Editing a minibinder against a fungal CENP-V/GFA protein

The starting design is a 66-residue minibinder with two helices and a short tail, both helices lying against a CENP-V/GFA domain-containing protein from Agaricales. The structures and binding effects described here may be plausible, but they all come from computation, and none has been measured.

Target sequence: MSGSSQQPKYHGSCLCGAVEYGLTGEAFTHLVCHCVNCQKVTGTAFASNVFFNKEQVSVTKGKEALKEYADPHTQSGKPYRRAFCGECGSFVLGFPEQNPKIAIVASGSLDAEFQGKWAPTKEFYDHTKRAWLPKIPIGGDAKL

Starting binder sequence: DPEREARDKSYAEQAEEVRELARRRIAEAIEEARSKGGLSPGELIERIERILDRAKILLQAYFIYQ

The two are predicted to dock like this:
Amino acid sequence: MSGSSQQPKYHGSCLCGAVEYGLTGEAFTHLVCHCVNCQKVTGTAFASNVFFNKEQVSVTKGKEALKEYADPHTQSGKPYRRAFCGECGSFVLGFPEQNPKIAIVASGSLDAEFQGKWAPTKEFYDHTKRAWLPKIPIGGDAKL
Amino acid sequence: DPEREARDKSYAEQAEEVRELARRRIAEAIEEARSKGGLSPGELIERIERILDRAKILLQAYFIYQ
Repeated sequence: MSGSSQQPKYHGSCLCGAVEYGLTGEAFTHLVCHCVNCQKVTGTAFASNVFFNKEQVSVTKGKEALKEYADPHTQSGKPYRRAFCGECGSFVLGFPEQNPKIAIVASGSLDAEFQGKWAPTKEFYDHTKRAWLPKIPIGGDAKL
Repeated sequence: DPEREARDKSYAEQAEEVRELARRRIAEAIEEARSKGGLSPGELIERIERILDRAKILLQAYFIYQ
């Protein structure tokens, strides 16, 4: 039997429920990013980005409602495609063209029972971190 | 330019942490391969390639968002 038919173990969705996705296996790392672009896209102090191999992530409901903004303003020169629900605006997934093997899950879109599963391993862009935030507890190293 | 300087310093610190992690994981894999019943040479090579590929992904991640 093909290994590609494995059932998703973890799940997430947008606020309104129109978009759902499934995840097979474990995240490779969880990065907290304090850059200004991440602050703008999330509307809060930072983005909480959980990294998976792209083949681990499947949109299981509402792919037609899932919209993308291909952000060209990156240091790599390659767009970062930020996927959000067109009905409610929830940011759920990211697809970096610089590394198309990777899909990024917005941790806040994980179903509630899974949100504590993968603790952050690194903080990026400390120099733009909001001054009122404490040091974020790091839960180990990325799985190299 | 102060903003560029701060960003370059932030990246340098993160990159050094990633390189240190990769070195540690490679050293651990080599030690496992030296153990009785440990990794075969082929398994060691695959482990190192995975470590280096994932380290590259982490270093590139700094430039995905901004």

The binder's first helix runs past target residues H127 to K122 and on to the target's C-terminal stretch, D141 to L144. The second helix lays I57, L58 and A61 on a largely hydrophobic surface formed by target F28, L31, F51 and F124. In the tail, binder Y65 sits among target C33, C38, N49, Y80 and I104. Each variant makes one edit to the running best, which at first is this starting design.

Q: What happens with I51→W in the binder's second helix?

A: Predicted binding stays about the same, so I51 remains. Isoleucine rests against target L144, and tryptophan does likewise. The much larger ring finds no additional partner, which suggests that extra hydrophobic bulk has little to offer here.

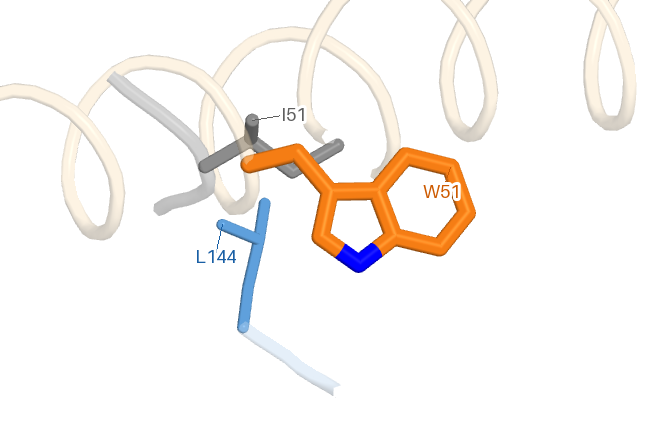
I51→W beside target L144, with the old side chain in gray, the new one in orange and target residues in blue. Dashes in these pictures mark polar contacts in a single prediction; the description keeps to bonds found in a majority of the models.

Q: What about reversing a charge on the same helix, with R54→E?

A: This is expected to make little difference, and R54 stays. Arginine lies against target F28 and L144 and hydrogen bonds to the backbone of target K143. The shorter glutamate keeps only F28, and binder R24 loses its salt bridge to target D141. Binder R7 and S10 pick up contacts at the other end of the interface, which may compensate.

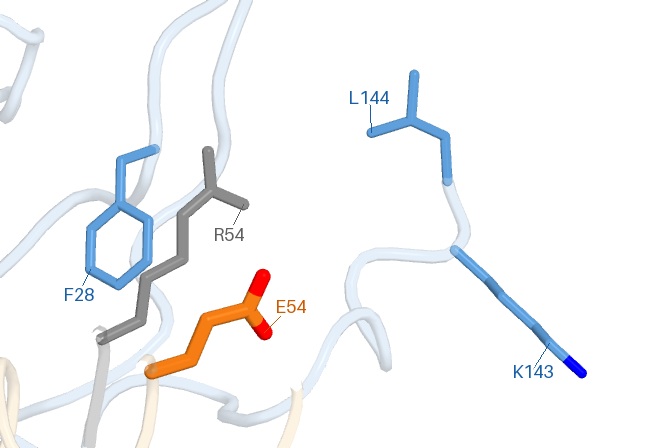
R54→E with target F28, K143 and L144.

Q: How does R54→H fare?

A: It too is predicted to be neutral and is set aside. Histidine preserves the packing against target F28 and L144 but gives up the hydrogen bond to target K143. Since glutamate also does without that bond, it appears to be dispensable.

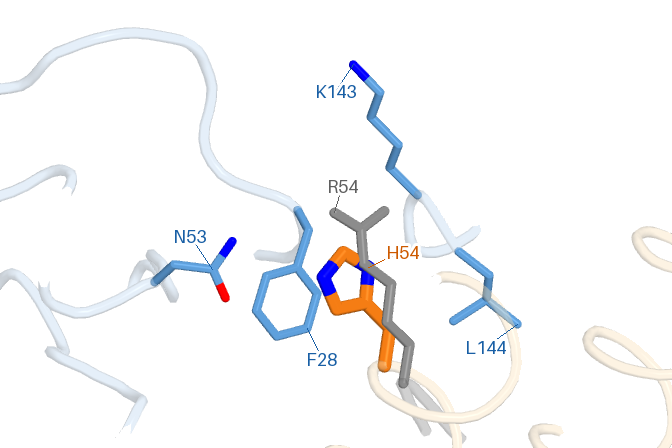
R54→H with target F28, N53, K143 and L144.

Q: What does E17→M do in the first helix?

A: No real change in binding is expected, so the glutamate stays. E17 forms a salt bridge with target K122, whereas the uncharged methionine only grazes that lysine. Water competes well for charges on a protein surface, which may be why the pairing can go at so little cost.

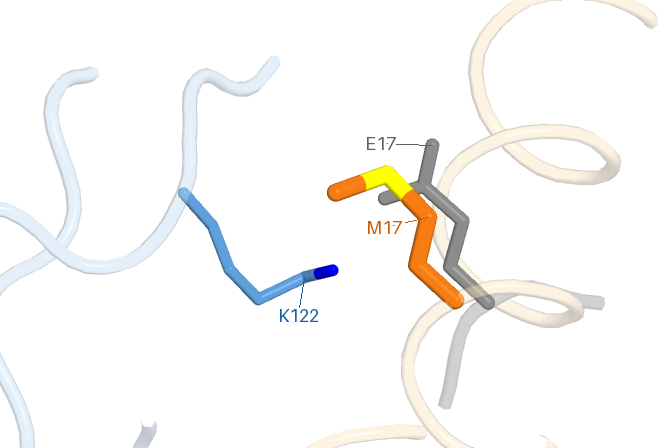
E17→M beside target K122.

Q: And Q66→R, at the tip of the binder's tail?

A: The prediction hardly moves, and Q66 is kept. Glutamine touches target C35 and Y125, with backbone hydrogen bonds involving target Q75 and Y125. Arginine reaches target V36 and N37 as well and keeps the bond to Q75, but loses the one to Y125. The exchange seems to be an even one.

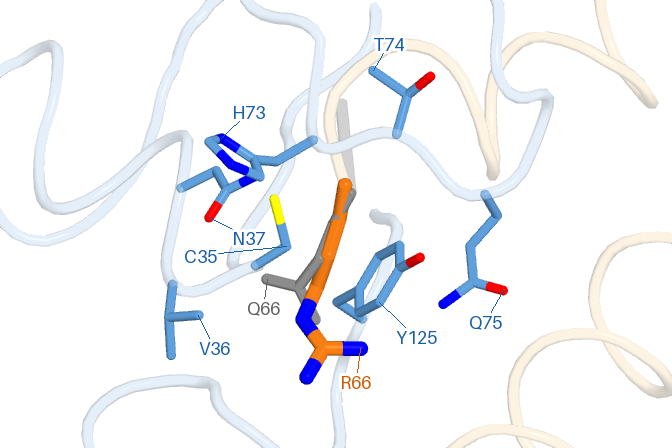
Q66→R with target C35, V36, N37, Q75 and Y125.

Q: What comes of F63→Y, late in the second helix?

A: It is expected neither to help nor to hurt, leaving the running best unchanged. Both rings lie against target Q75. Tyrosine adds a hydroxyl, but that group makes no hydrogen bond to the target, so the two residues do much the same job.

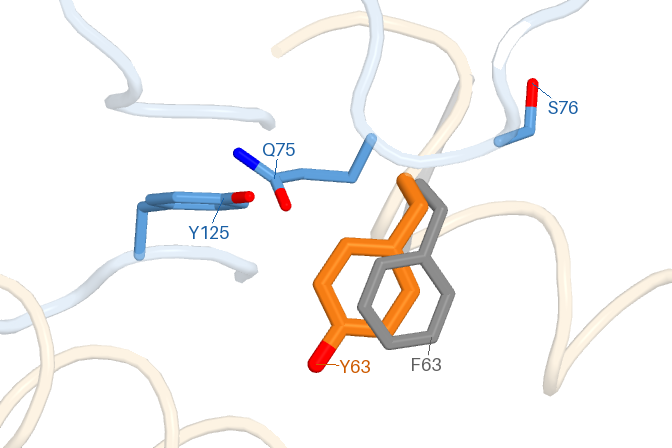
F63→Y with target Q75, S76 and Y125.

Q: How about R7→D, near the start of the first helix?

A: Computed binding is roughly level, and R7 stays. Arginine's long side chain leans on target Y125 and H127. Aspartate replaces that packing with a hydrogen bond to H127, while binder E3 loses its own bond to the same histidine. The change may amount to little more than handing H127 to a different partner.

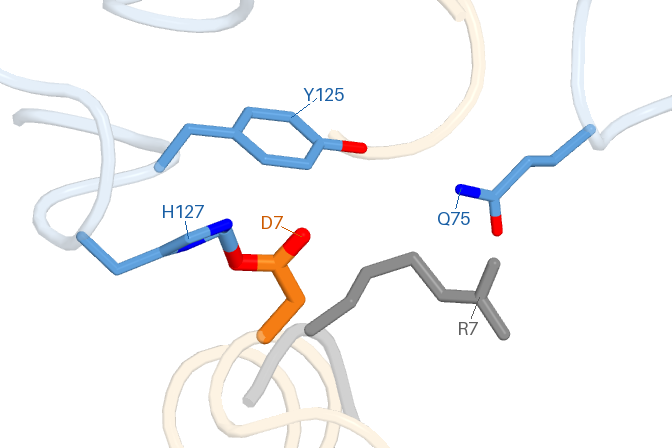
R7→D with target Q75, Y125 and H127.

Q: What is the effect of R54→Y?

A: The expected effect is negligible, so arginine is retained. Tyrosine keeps the contacts with target F28 and L144, adds target A142, and hydrogen bonds to the backbone of F28 instead of K143. However, binder L58 loses touch with F28 and A142, so the ring may simply be taking over from a neighbor. Position 54 accepts very different side chains, all of which reach F28.

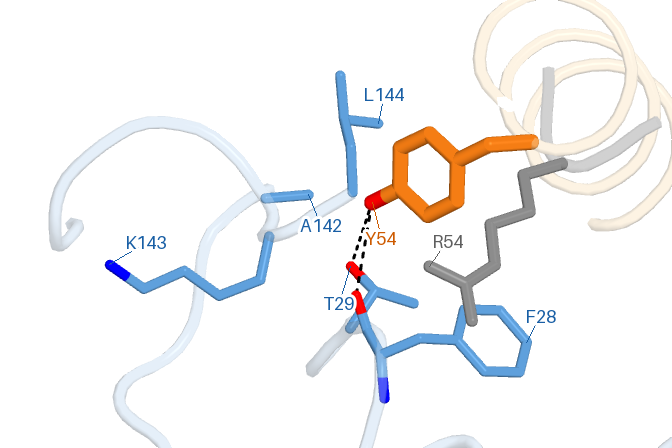
R54→Y with target F28, T29, A142, K143 and L144.

Q: What does S10→E do in the first helix?

A: This edit is expected to help, and the variant becomes the running best. The small serine only brushes target Y125, D126 and H127. Glutamate extends far enough to lie against target F124 and Y125 and to hydrogen bond with the backbone of Y125 and D126.

A carboxylate is a good acceptor for backbone NH groups, so the likely explanation is that a nearly idle position now grips this target loop. Binder R25 also gains a salt bridge to target D141, but that appears in several neutral variants and is unlikely to be the cause.

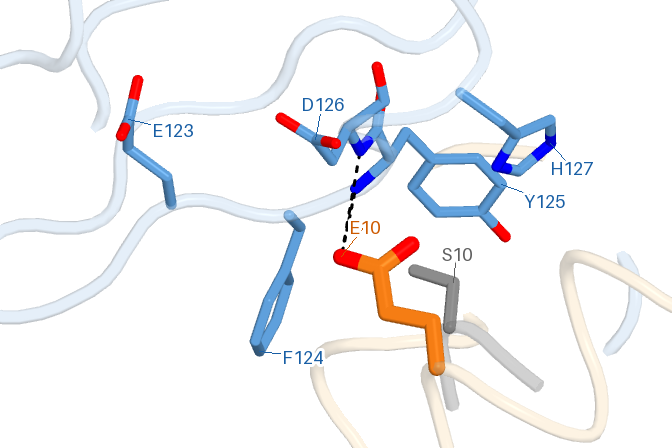
S10→E with target F124, Y125, D126 and H127.

Q: With E10 in place, what about Q14→Y, one turn along the helix?

A: Tyrosine is expected to help binding, so Y14 joins E10 in the running best. Glutamine touches target K122 and F124 and hydrogen bonds to K122 and the backbone of target E123. Tyrosine drops those bonds and keeps the packing. A broad ring may cover the phenylalanine and the hydrocarbon stem of the lysine better than a slim polar side chain can.

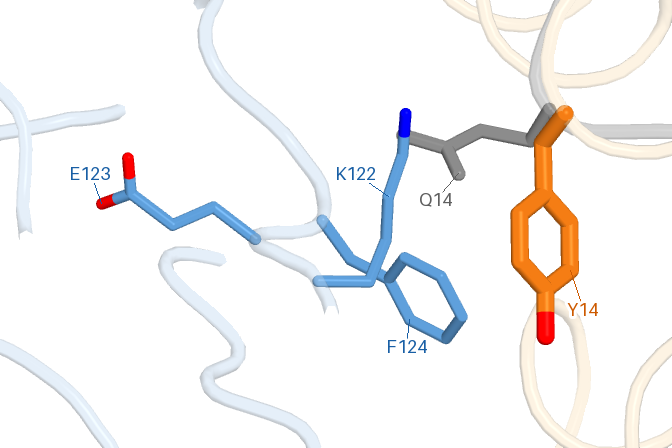
Q14→Y with target K122, E123 and F124.

Q: What happens when Y65→F removes a hydroxyl from the tail?

A: The edit is predicted to help, and F65 is carried forward along with E10 and Y14. In the running best, tyrosine sits in a pocket lined by target C33, C38, N49, F51, Y80 and I104, and hydrogen bonds to N49. Phenylalanine loses that bond but keeps the whole lining and also touches target F124. Its backbone still bonds to target N37 and now to target R82 too.

Burying a hydroxyl means stripping water from it, and the bond to N49 may not repay that cost. A plain ring seems to suit this mostly nonpolar pocket better.

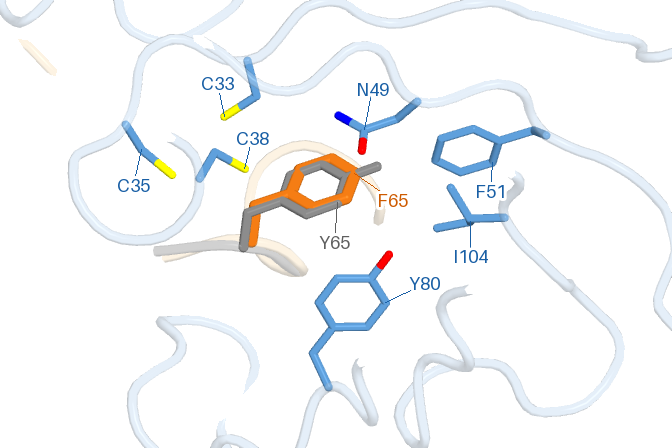
Y65→F among target C33, C38, N49, F51, Y80 and I104.

Q: How does I64→R fare next door?

A: Arginine is expected to hurt, so I64 stays. By now the isoleucine nestles against target F51, Y80 and P96. Arginine keeps Y80 and P96 and hydrogen bonds to target N99, but lets go of F51, while the backbone of binder F65 loses its bond to target R82. A long, charged side chain is probably a poor substitute for a compact, greasy one on this patch.

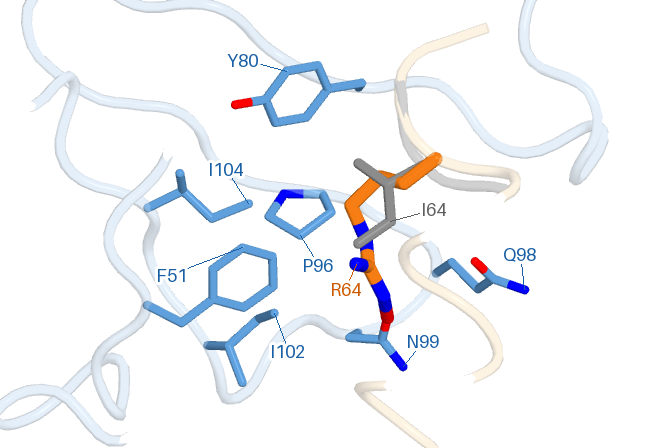
I64→R with target F51, Y80, P96 and N99.

Q: And L58→E, in the binder's second helix?

A: This is expected to hurt binding, and the leucine is kept. In the running best, L58 touches target T29, A142 and L144. Glutamate retains T29 and A142 and adds a hydrogen bond to the threonine, but no longer meets L144. The likely problem is a charge in a sheltered spot, where a hydrogen bond cannot make up for lost water and lost hydrophobic contact.

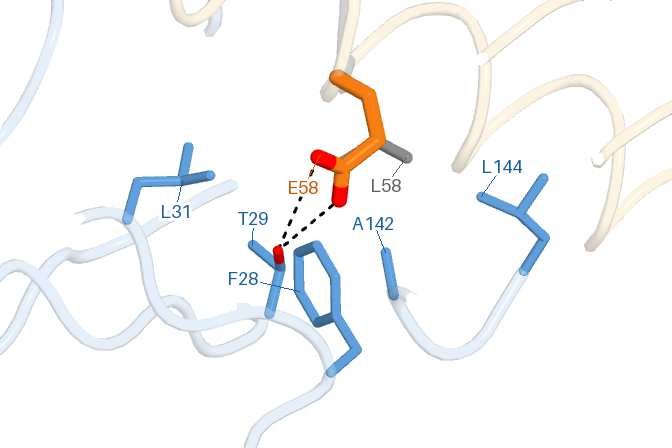
L58→E with target T29, A142 and L144.

Q: What does R25→K do in the first helix?

A: Predicted binding is essentially unchanged, so R25 remains. Arginine rests on target L144 and hydrogen bonds to its backbone. Lysine keeps the positive charge and the packing but not the bond, which therefore seems to contribute little.

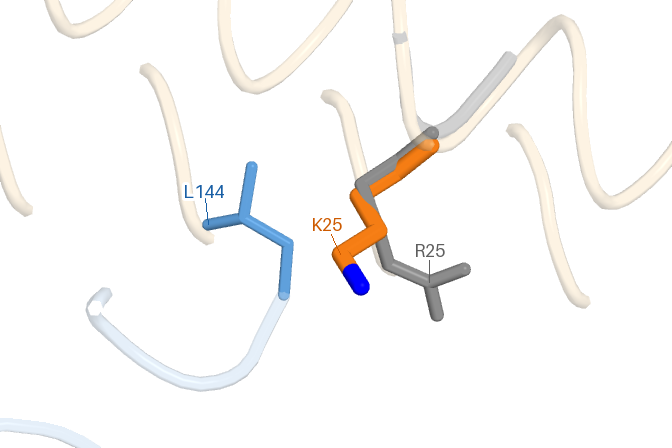
R25→K beside target L144.

Q: What about Y62→F, on the second helix?

A: It is expected to leave binding much as it is, and Y62 stays. Either ring lies against target F124 and Y125. The phenylalanine variant gains a backbone hydrogen bond to Y125, while binder E10 slips off F124. The hydroxyl has no evident role here, and unlike the one at position 65, it seems to carry no penalty.

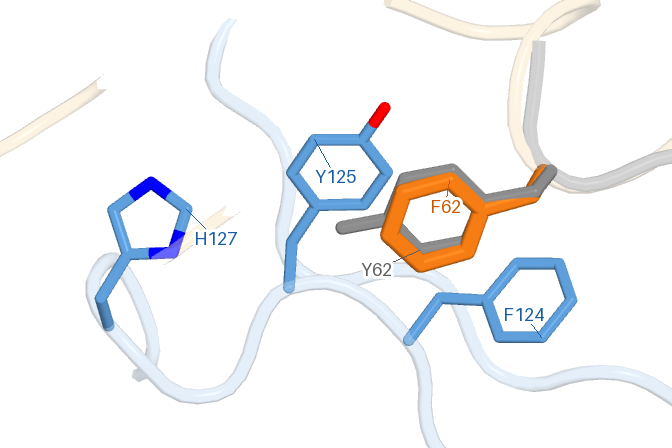
Y62→F with target F124, Y125 and H127.

Q: How does F65→L play out in the tail?

A: Leucine is expected to hurt, so F65 is retained. It still touches target C33, N49, F51, Y80 and F124 and adds target L31. But it loses phenylalanine's contacts with target C38 and I104, along with the backbone bonds to target N37 and R82. Taken with the tyrosine result, this suggests that the pocket prefers a side chain both nonpolar and large enough to fill it.

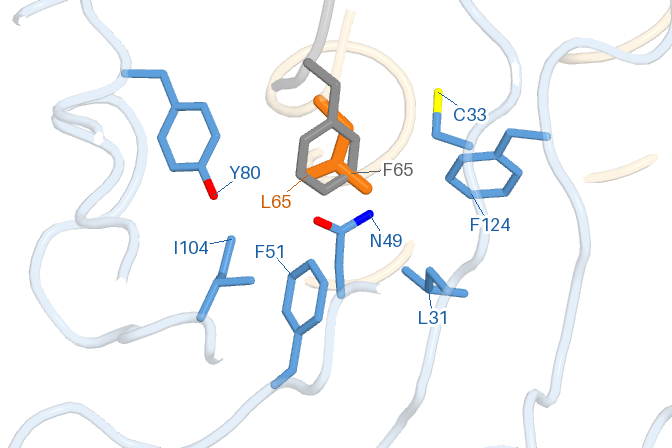
F65→L among target L31, C33, N49, F51, Y80, I104 and F124.

Q: What is the result of Y14→E?

A: The swap is predicted to hurt, and Y14 stays. Glutamate touches target K122 and F124, as tyrosine does, and even adds a salt bridge to K122, though binder E10 loses contact with F124. Both glutamine and glutamate make polar bonds here, yet both fall short of tyrosine. That points to the ring's broad surface as the useful feature.

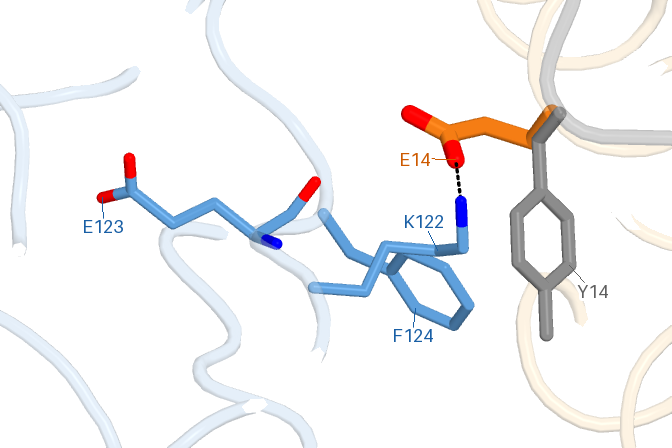
Y14→E with target K122, E123 and F124.

The best design overall carries S10→E, Q14→Y and Y65→F. It is predicted to bind far better than the starting design, and its interface is modelled with confidence.

Final binder sequence: DPEREARDKEYAEYAEEVRELARRRIAEAIEEARSKGGLSPGELIERIERILDRAKILLQAYFIFQ

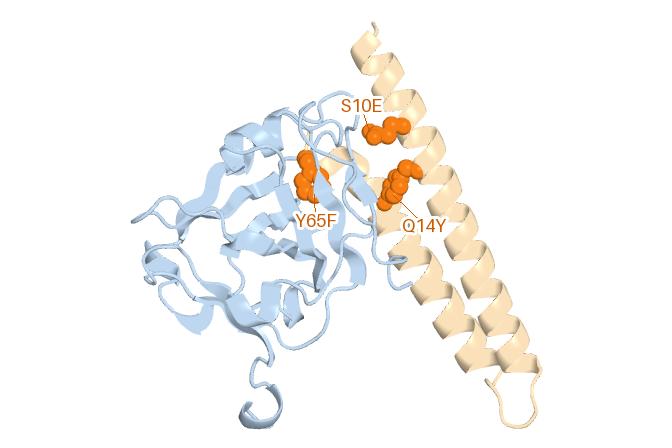
The final complex, with the target in pale blue, the binder in pale orange and the side chains that differ from the start as orange spheres.

For this target, the predictions favor a well-filled hydrophobic pocket and a close fit along K122 to D126. At binder position 65, phenylalanine suits the pocket around target C33, C38, F51, Y80 and I104 better than tyrosine or leucine. Position 10 favors glutamate, which can reach the backbone of target Y125 and D126, and position 14 favors an aromatic ring over target K122 and F124. Hydrophobic side chains are preferred at binder 58, against target A142 and L144, and at binder 64, against target F51, Y80 and P96.

Binder positions 7, 17, 25, 51, 54, 62, 63 and 66 tolerate the edits tried, though only conservative ones are tested at 25, 62 and 63. The predictions argue against shrinking the ring at 65, and against trading nonpolar packing for a charged side chain at 14, 58 or 64, even when the trade brings a new hydrogen bond or salt bridge.